User: What chemical problem does this site on the DUF3795 domain-containing protein pose for an antibody?

Model: Its helices and loops mix aromatic and aliphatic side chains with polar groups and acids. A binder has to cover the greasy parts without stranding polar atoms that give up water. All structures and changes in binding described here are predictions, not measurements.

User: The target sequence is: MAKLLSACGLDCPTCECYLATISNDPEQKADIAKRWSTNYHAEIKAEDINCEGCMSTGKRFSWTEQCPIRACVVAKGYENCSQCADFPCPTNQFLYDAVPAAKLNIEELRK

The starting antibody Fv, numbered sequentially along each chain, is: VH: EVQLVESGGGLVQPGGSLRLSCAASGFDIKFYVLHWVRQAPGKGLEWVASINAFYKYKSYADSVKGRFTISADTSKNTAYLQMNSLRAEDTAVYYCARDIQIVFGPDPDGNYFDYWGQGTLVTVSS VL: DIQMTQSPSSLSASVGDRVTITCRASQSTDNYLAWYQQKPGKAPKLLIYSDDNLASGVPSRFSGSRSGTDFTLTISSLQPEDFATYYCQQDDLKLTFGQGTKVEIK

Structure prediction before any mutation:
């Protein structure tokens, strides 16, 4: 089954922000906004819970605009980090330390 | 290696002001929540303030609200605590701590402090 | 607001003893707990996060558990380096610590 990978290798259908965008469920978005605000010590509103994937042409969650991994992938014209000869690198280390599954997805593509 | 180094503590009179700094190395403060936690002499730990430098969001304990301001300069990789209208009960060692939580990810483990500085002492006395 | 009451406030124990420390939430909560160790003159060190996960480099003699509103830190066989003060901490917006438990040499 094909995955929908972000620039770094997160599988977008596993992200609750992505799923809430697809379902377009305002109660789901409000719940996510509350929990993410607590977890990130931030003010995230239900109207901010929109993401069709960081490499999509559609709506993207605000984090994606400042993500250094996405910025690198876009600048090199890649689809994701699997196409980079320098993988893994210091730029993606903070994410792979926190979310090892994303790294595994990229490694699978490099086989 | 991850390091946090606090500075700016000292002796100050009640009603005075101090600015504490927390210089970070080994990680980018833009991607982590940072906290200030204090400990009065012989007492327990008390959370003081938090900053998410990405969203520029700040939160404070009720005991310091309106008197303390947390800030960050991501270009210097440094967080700050501006303390105004200081009181004797603000006397404490002030720690800077990094949250285990990065500012991205679908299912965080909660807010816990995986790295701490060694602290800087603030003494408020006449 | 949920209050965390830590007990006991201090205890005396010998090397090799099994030690338990409890934090109790004032009401039922879905929040998880962390545990910290602090030695005199040093910053706290994370031991346990998300109720029962050992932090990196923490010996397996430390464990955490939860039953209802009670959260427990257990040291299965106390070692000389374990004499310290222990704090619990809940993961809500107003991050709250227990008042601490000092573990002293008997």
């Amino acid at each position: 089954m094909a995955k929908l990978l972000s620039a770094c290798g997160l599988d977008c259908p596993t992200c609750e922000c992505y799923l809430a965008t697809i379902s377009n469920d305002p109660e789901q978005k409000a719940d996510i906004a509350k929990r993410w605000s607590t977890n990130y010590h931030a003010e995230i509103k239900a109207e901010d819970i929109n993401c069709e994937g960081c490499m999509s042409t559609g709506k993207r969650f605000s984090w994606t605009e400042q993500c250094p991994i996405r910025a690198c992938v876009v600048a090199k014209g890649y689809e994701n980090c699997s196409q980079c000869a320098d993988f893994p690198c210091p730029t993606n280390q903070f994410l792979y330390d926190a979310v090892p599954a994303a790294k595994l997805n990229i490694e699978e593509l490099r086989k | 290696e991850v390091q946090l180094v606090e500075s700016g503590g000292g002796l100050v009179q009640p009603g005075g002001s101090l600015r504490l700094s927390c210089a970070a190395s080994g990680f980018d403060i833009k991607f982590y929540v940072l906290h200030w936690v204090r400990q009065a002499p012989g007492k327990g730990l008390e959370w003081v303030a938090s900053i998410n430098a990405f969203y520029k969001y700040k939160s404070y304990a009720d005991s310091v609200k309106g008197r303390f301001t947390i800030s960050a300069d991501t270009s210097k990789n440094t967080a700050y605590l501006q303390m105004n209208s200081l009181r004797a009960e603000d006397t404490a060692v002030y720690y800077c701590a990094r949250d285990i939580q990065i500012v991205f990810g679908p299912d965080p483990d909660g807010n816990y402090f995986d790295y701490w500085g060694q602290g800087t002492l603030v003494t408020v006395s006449s | 607001d949920i209050q965390m009451t830590q007990s006991p406030s201090s205890l005396s124990a010998s090397v090799g003893d099994r030690v338990t420390i409890t934090c109790r939430a004032s009401q039922s909560t879905d929040n998880y707990l962390a545990w910290y160790q602090q030695k005199p003159g040093k910053a706290p060190k994370l031991l346990i996060y998300s109720d029962d996960n050992l932090a990196s480099g923490v010996p397996s003699r430390f464990s955490g558990s939860r039953s209802g509103t009670d959260f427990t830190l257990t040291i299965s066989s106390l070692q000389p380096e374990d004499f310290a003060t222990y704090y619990c901490q809940q993961d809500d917006l107003k991050l709250t610590f227990g008042q601490g438990t000092k573990v002293e040499i008997k």

What does heavy-chain I102N do?

Model: It ranks far worse than the start, which remains the baseline. Ile102, in CDR-H3, rests against target Ala98, whereas asparagine only grazes Tyr40, Phe94 and Ala98. A polar amide is probably a poor match for this nonpolar patch.

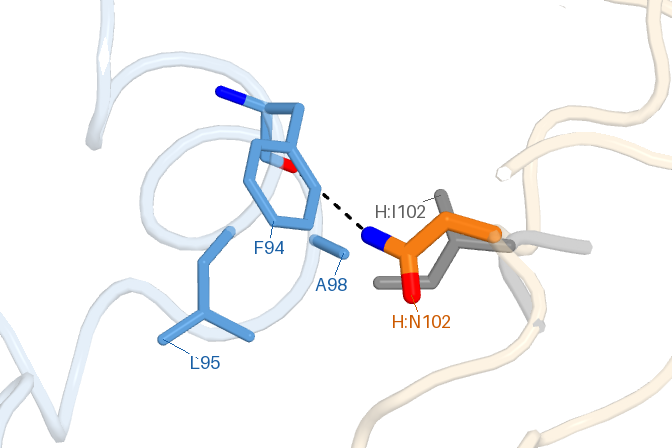
Heavy-chain I102N near target Phe94, Leu95 and Ala98, with the old side chain gray, the new one orange and target residues blue. The close-ups each come from a single predicted structure, whose polar contacts are dashed; the description keeps to bonds found in a majority of the models.

User: What about heavy-chain Q101N/V103L?

Model: This mutant ranks better and becomes the baseline. Asn101 keeps glutamine's contact with target Tyr40, while the longer Leu103 settles against Tyr40 and Trp63, which valine hardly reaches. Further along CDR-H3, Gly105 loses its hydrogen bond to Tyr40, Pro106 trades target Cys15 for Val99, and Asp107 gains Cys15 and a hydrogen bond to the Glu16 backbone. Fuller aromatic coverage may help, but neither edit can be credited alone.

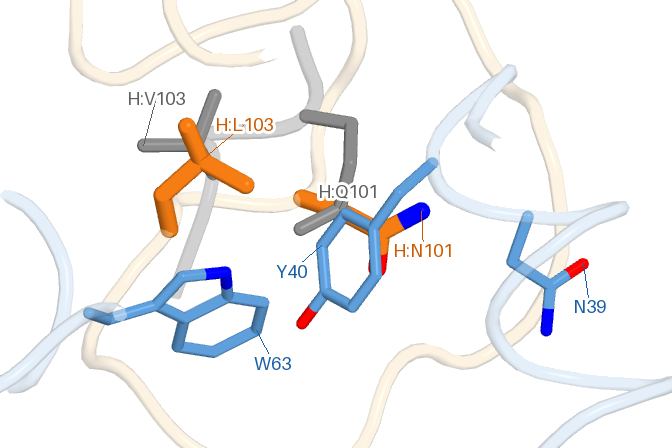
Heavy-chain Q101N/V103L with target Asn39, Tyr40 and Trp63.

User: And heavy-chain F104Q?

Model: It is predicted to be neutral, so the baseline stands. The phenylalanine ring lies against target Trp63 and Cys67; glutamine meets Phe94 instead. The backbone of heavy-chain Leu103 gains a hydrogen bond to Trp63, which may offset the lost ring contacts.

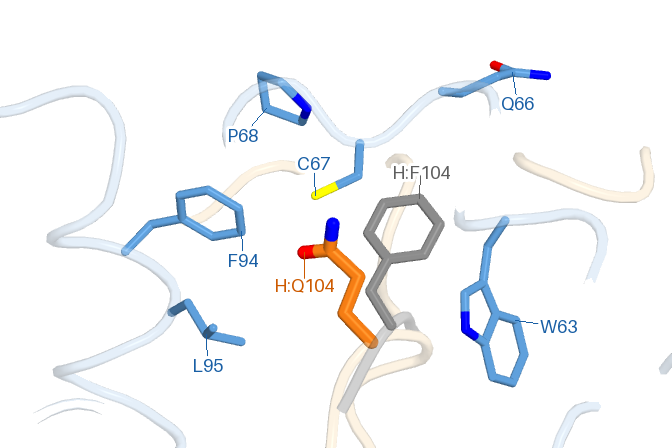
Heavy-chain F104Q with target Trp63, Cys67, Phe94 and nearby residues.

User: How does heavy-chain N111H fare?

Model: It is expected to be a much weaker binder and is dropped. Asn111, late in CDR-H3, hydrogen-bonds to target His41 and the Asn39 backbone. Histidine still touches Asn39 but makes neither bond, and heavy-chain His35 and light-chain Leu93 lose contact with His41. The ring may be too bulky here.

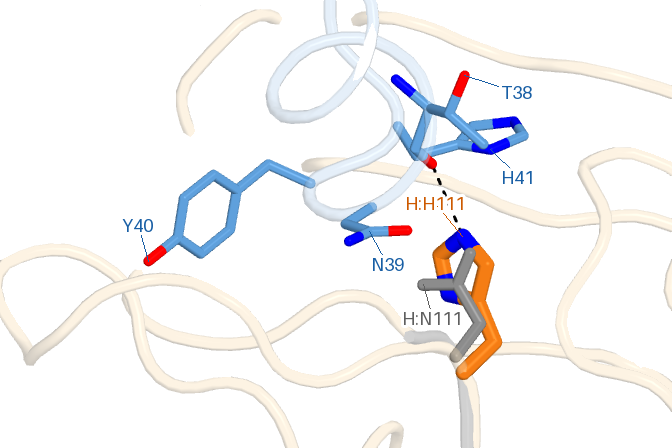
Heavy-chain N111H with target Thr38, Asn39, Tyr40 and His41.

User: And heavy-chain N111S?

Model: This edit is predicted to strengthen binding and joins the baseline. Serine gives up target Asn39 but keeps the hydrogen bond to His41, and the heavy-chain Pro106 backbone gains one to Tyr40. Together with the histidine mutant, this suggests that a small polar partner for His41 matters more than touching Asn39.

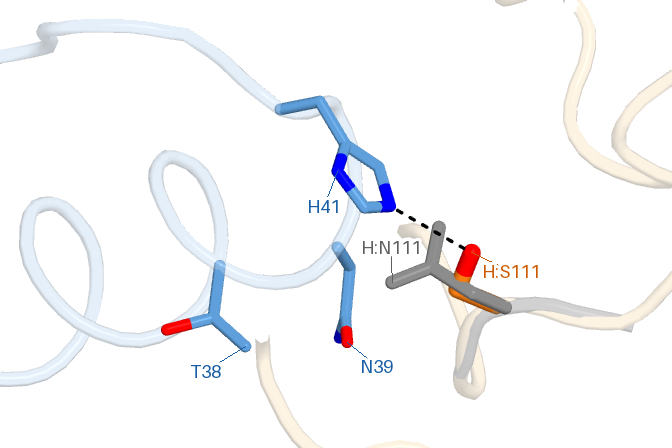
Heavy-chain N111S with target Thr38, Asn39 and His41.

User: What happens with heavy-chain F31Y?

Model: It ranks better and is carried forward. In CDR-H1, phenylalanine touches target Pro68 and Phe94, while tyrosine keeps only Phe94. Heavy-chain Phe104 now reaches Phe94 too, perhaps tightening an aromatic cluster. The new hydroxyl has no evident partner, so the contacts explain the gain only partly.

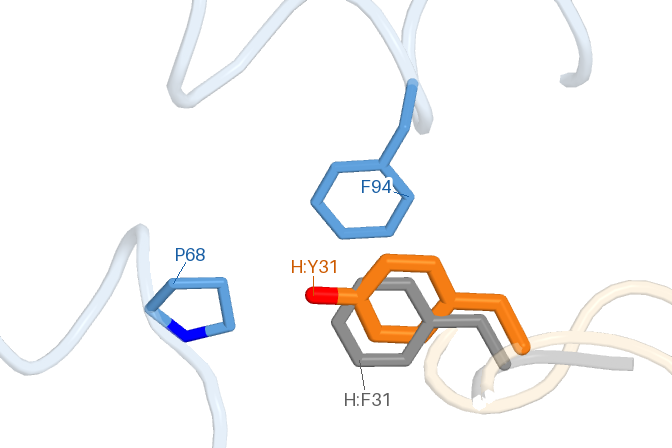
Heavy-chain F31Y with target Pro68 and Phe94.

User: What about heavy-chain D107Q?

Model: It is predicted to weaken binding, so Asp107 stays. The aspartate touches target Cys15 and Glu16 and hydrogen-bonds to the Glu16 backbone, despite their like charges. Glutamine removes that repulsion and keeps the bond, but exchanges Cys15 for Trp36. The fit against Cys15 may outweigh the charge penalty.

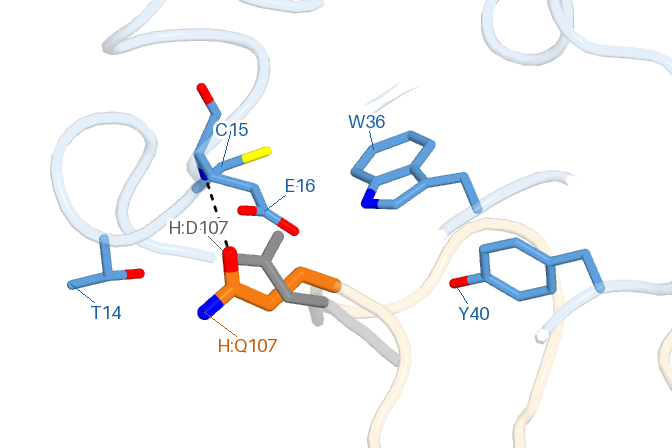
Heavy-chain D107Q with target Cys15, Glu16, Trp36 and nearby residues.

User: What does heavy-chain I102N do on this baseline?

Model: Again it ranks far worse and is discarded. Ile102 now nestles among target Phe94, Leu95 and Ala98, all of which asparagine merely brushes. The same result in a different background supports a need for hydrophobic bulk.

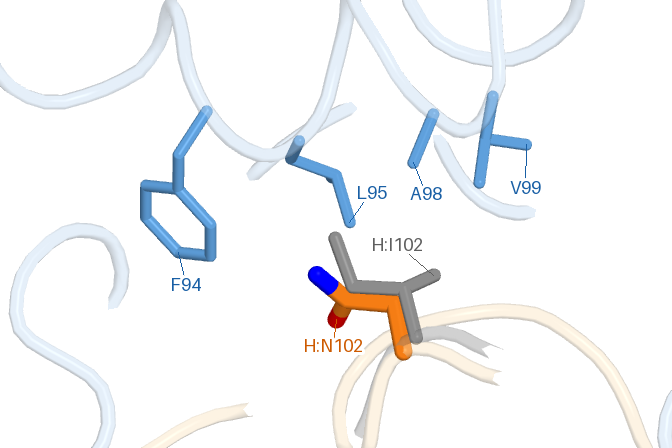
Heavy-chain I102N with target Phe94, Leu95, Ala98 and Val99.

User: And light-chain D92L?

Model: It ranks about the same and is not adopted. At this CDR-L3 position, aspartate and leucine both only skim target Thr38, probably too peripherally for charge or greasiness to matter.

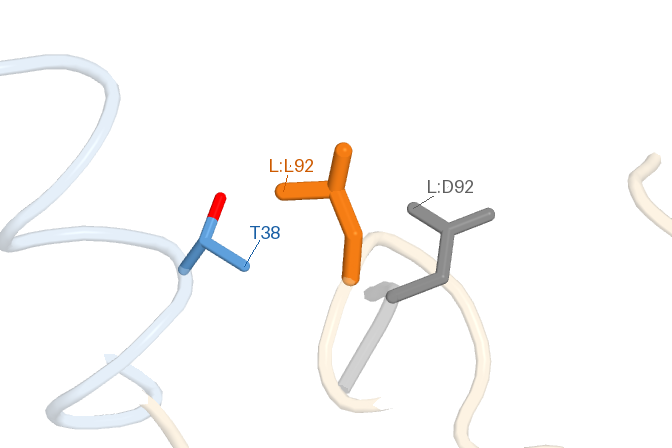
Light-chain D92L with target Thr38.

User: How does heavy-chain Y55L/P108G fare?

Model: The pair is predicted to be deleterious, leaving the baseline unchanged. Tyr55, in CDR-H2, covers target Ala42, Ile44 and Trp63 and hydrogen-bonds to Trp63; leucine keeps only a nonpolar contact with Trp63. Pro108 sits against Trp36, Asn39 and Tyr40, whereas glycine offers just a backbone hydrogen bond to Asn39. Heavy-chain Asn101 and Gly110 also gain bonds to Asn39, apparently without repaying the lost packing. Either edit could be responsible.

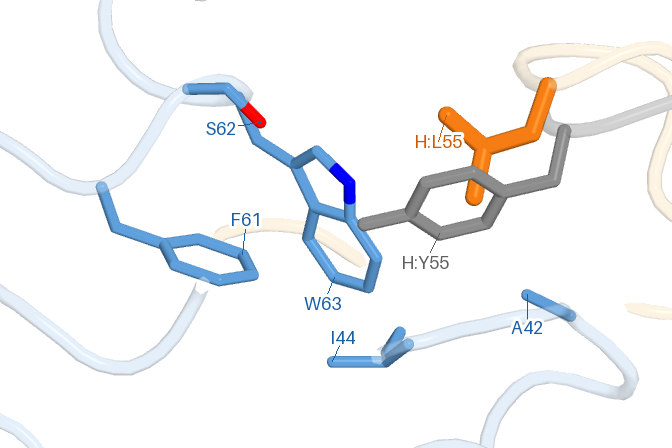
Heavy-chain Y55L with target Ala42, Ile44, Trp63 and nearby residues.

User: What about heavy-chain P108M?

Model: It is predicted to weaken binding greatly and is set aside. Methionine makes no lasting target contact where proline meets Trp36, Asn39 and Tyr40. Neighbouring Asp107 also shifts from target Glu16 to Asn39. Proline's compact ring probably both fits this surface and holds the loop in shape.

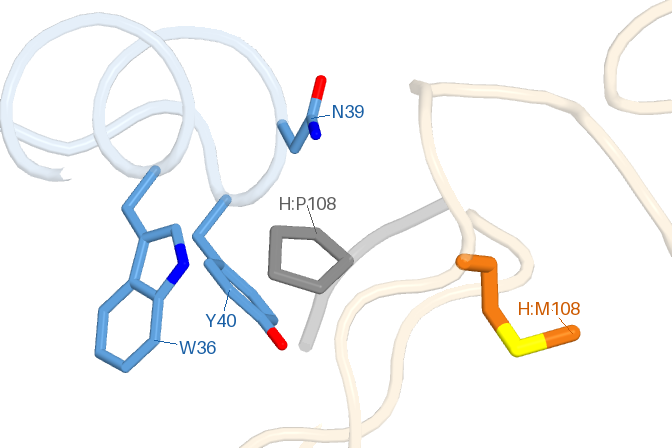
Heavy-chain P108M with target Trp36, Asn39 and Tyr40.

User: And heavy-chain P106Y?

Model: This mutant ranks worse, so proline stays. Tyrosine preserves the contacts with target Leu10 and Val99 and the backbone hydrogen bond to Tyr40. Heavy-chain Phe104 loses target Cys67, while Asp109 gains a backbone bond to Asn39. These shifts do not clearly explain the result, though lost loop rigidity might.

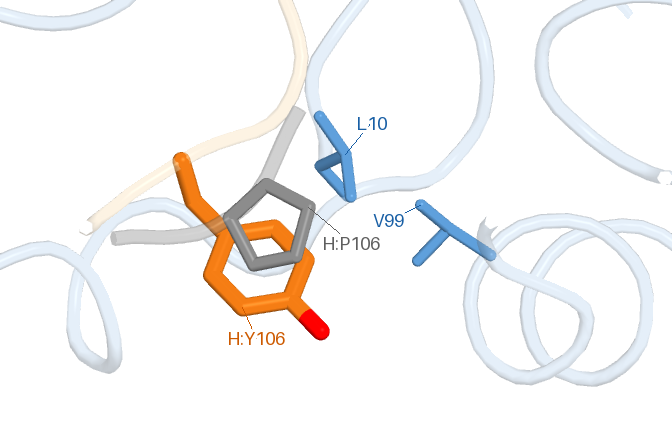
Heavy-chain P106Y with target Leu10 and Val99.

User: What happens with heavy-chain F54I/I102N?

Model: A much weaker binder is expected, and neither edit is kept. In CDR-H2, Phe54 touches target Trp63 and Gln66, but isoleucine reaches only Gln66. Asn102 retains Ala98 while losing Phe94 and Leu95. Since I102N alone ranks far worse, the effect of F54I remains unclear.

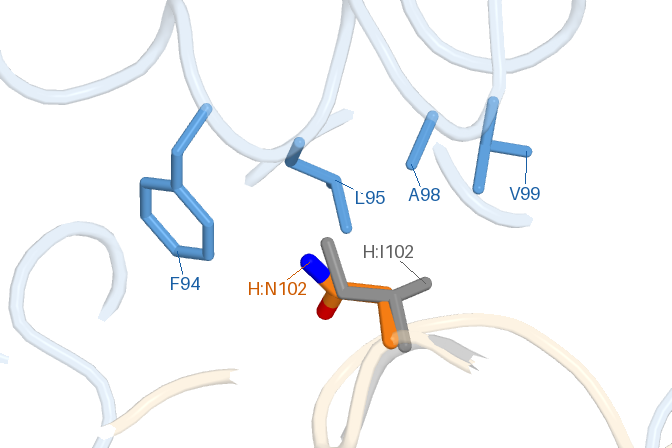
Heavy-chain I102N with target Phe94, Leu95, Ala98 and Val99.

User: How about heavy-chain P106F/D107Q?

Model: It ranks worse, and the baseline holds. Phe106 keeps target Leu10 but loses Val99 and the backbone hydrogen bond to Tyr40. Gln107 touches Glu16 and Trp36, without aspartate's Cys15 contact or bond to the Glu16 backbone. D107Q is already unfavourable alone, so phenylalanine's share is uncertain.

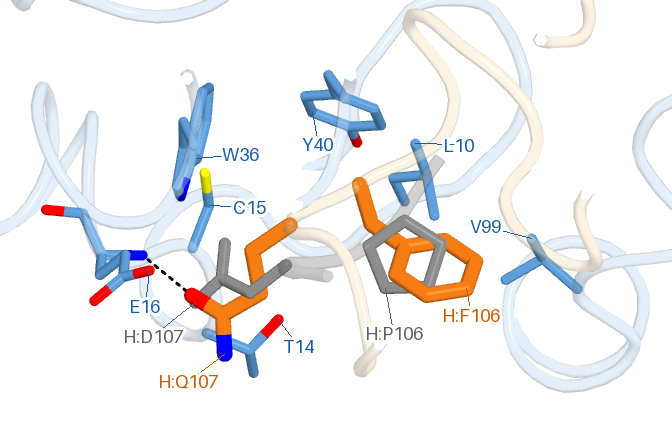
Heavy-chain P106F/D107Q with target Leu10, Cys15, Glu16, Trp36, Tyr40, Val99 and Thr14.

User: And heavy-chain I102P?

Model: It is predicted to be strongly deleterious and is not retained. Of isoleucine's partners on the target, proline keeps Ala98 but misses Phe94 and Leu95, and heavy-chain Asn101 loses Tyr40. Being nonpolar seems insufficient: the position probably needs reach, and proline may also distort the backbone.

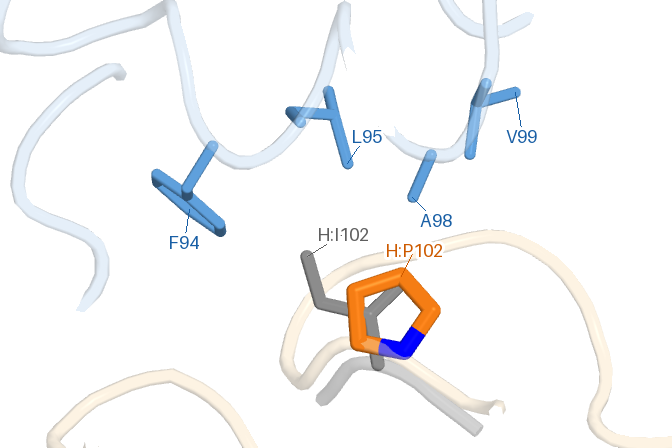
Heavy-chain I102P with target Phe94, Leu95, Ala98 and Val99.

User: What does heavy-chain D107S do?

Model: It is expected to be a weaker binder, so aspartate remains. Serine keeps the contact and backbone hydrogen bond with target Glu16, but loses Cys15. Glutamine loses it too, suggesting that removing the like charge does not make up for a poorer fit.

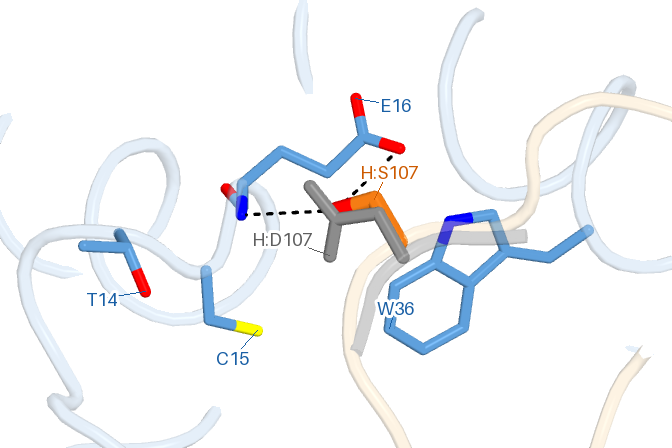
Heavy-chain D107S with target Thr14, Cys15, Glu16 and Trp36.

User: Which design is best overall?

Model: The baseline carrying heavy-chain F31Y/Q101N/V103L/N111S, which ranks far better than the start and has a confidently predicted interface.

Its sequence is: VH: EVQLVESGGGLVQPGGSLRLSCAASGFDIKYYVLHWVRQAPGKGLEWVASINAFYKYKSYADSVKGRFTISADTSKNTAYLQMNSLRAEDTAVYYCARDINILFGPDPDGSYFDYWGQGTLVTVSS VL: DIQMTQSPSSLSASVGDRVTITCRASQSTDNYLAWYQQKPGKAPKLLIYSDDNLASGVPSRFSGSRSGTDFTLTISSLQPEDFATYYCQQDDLKLTFGQGTKVEIK

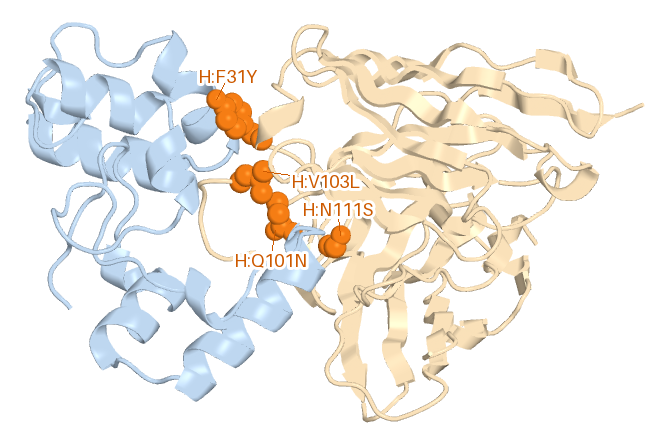
The final complex, with the target pale blue, the binder pale orange and side chains that differ from the start as orange spheres.

User: What does this target want from a binder?

Model: The predictions favor an interface carried by the heavy chain, especially CDR-H3. They favor branched hydrophobic Ile102 against target Phe94, Leu95 and Ala98, small polar Ser111 bonding to His41, and aromatic Tyr31 beside Phe94. Heavy-chain Asn101 and Leu103 are favored as a pair, covering target Tyr40 and Trp63.

They also favor keeping compact, rigid prolines at heavy-chain 106 and 108, and Asp107 against target Cys15 despite nearby Glu16. The CDR-H2 aromatics Phe54 and Tyr55 flank target Trp63, though neither is changed in isolation. Heavy-chain 104 tolerates glutamine, and light-chain 92 tolerates leucine.

On the heavy chain, the predictions argue against asparagine or proline at 102, histidine at 111, large replacements for either proline, and neutralizing Asp107 with glutamine or serine merely because another acid lies close by.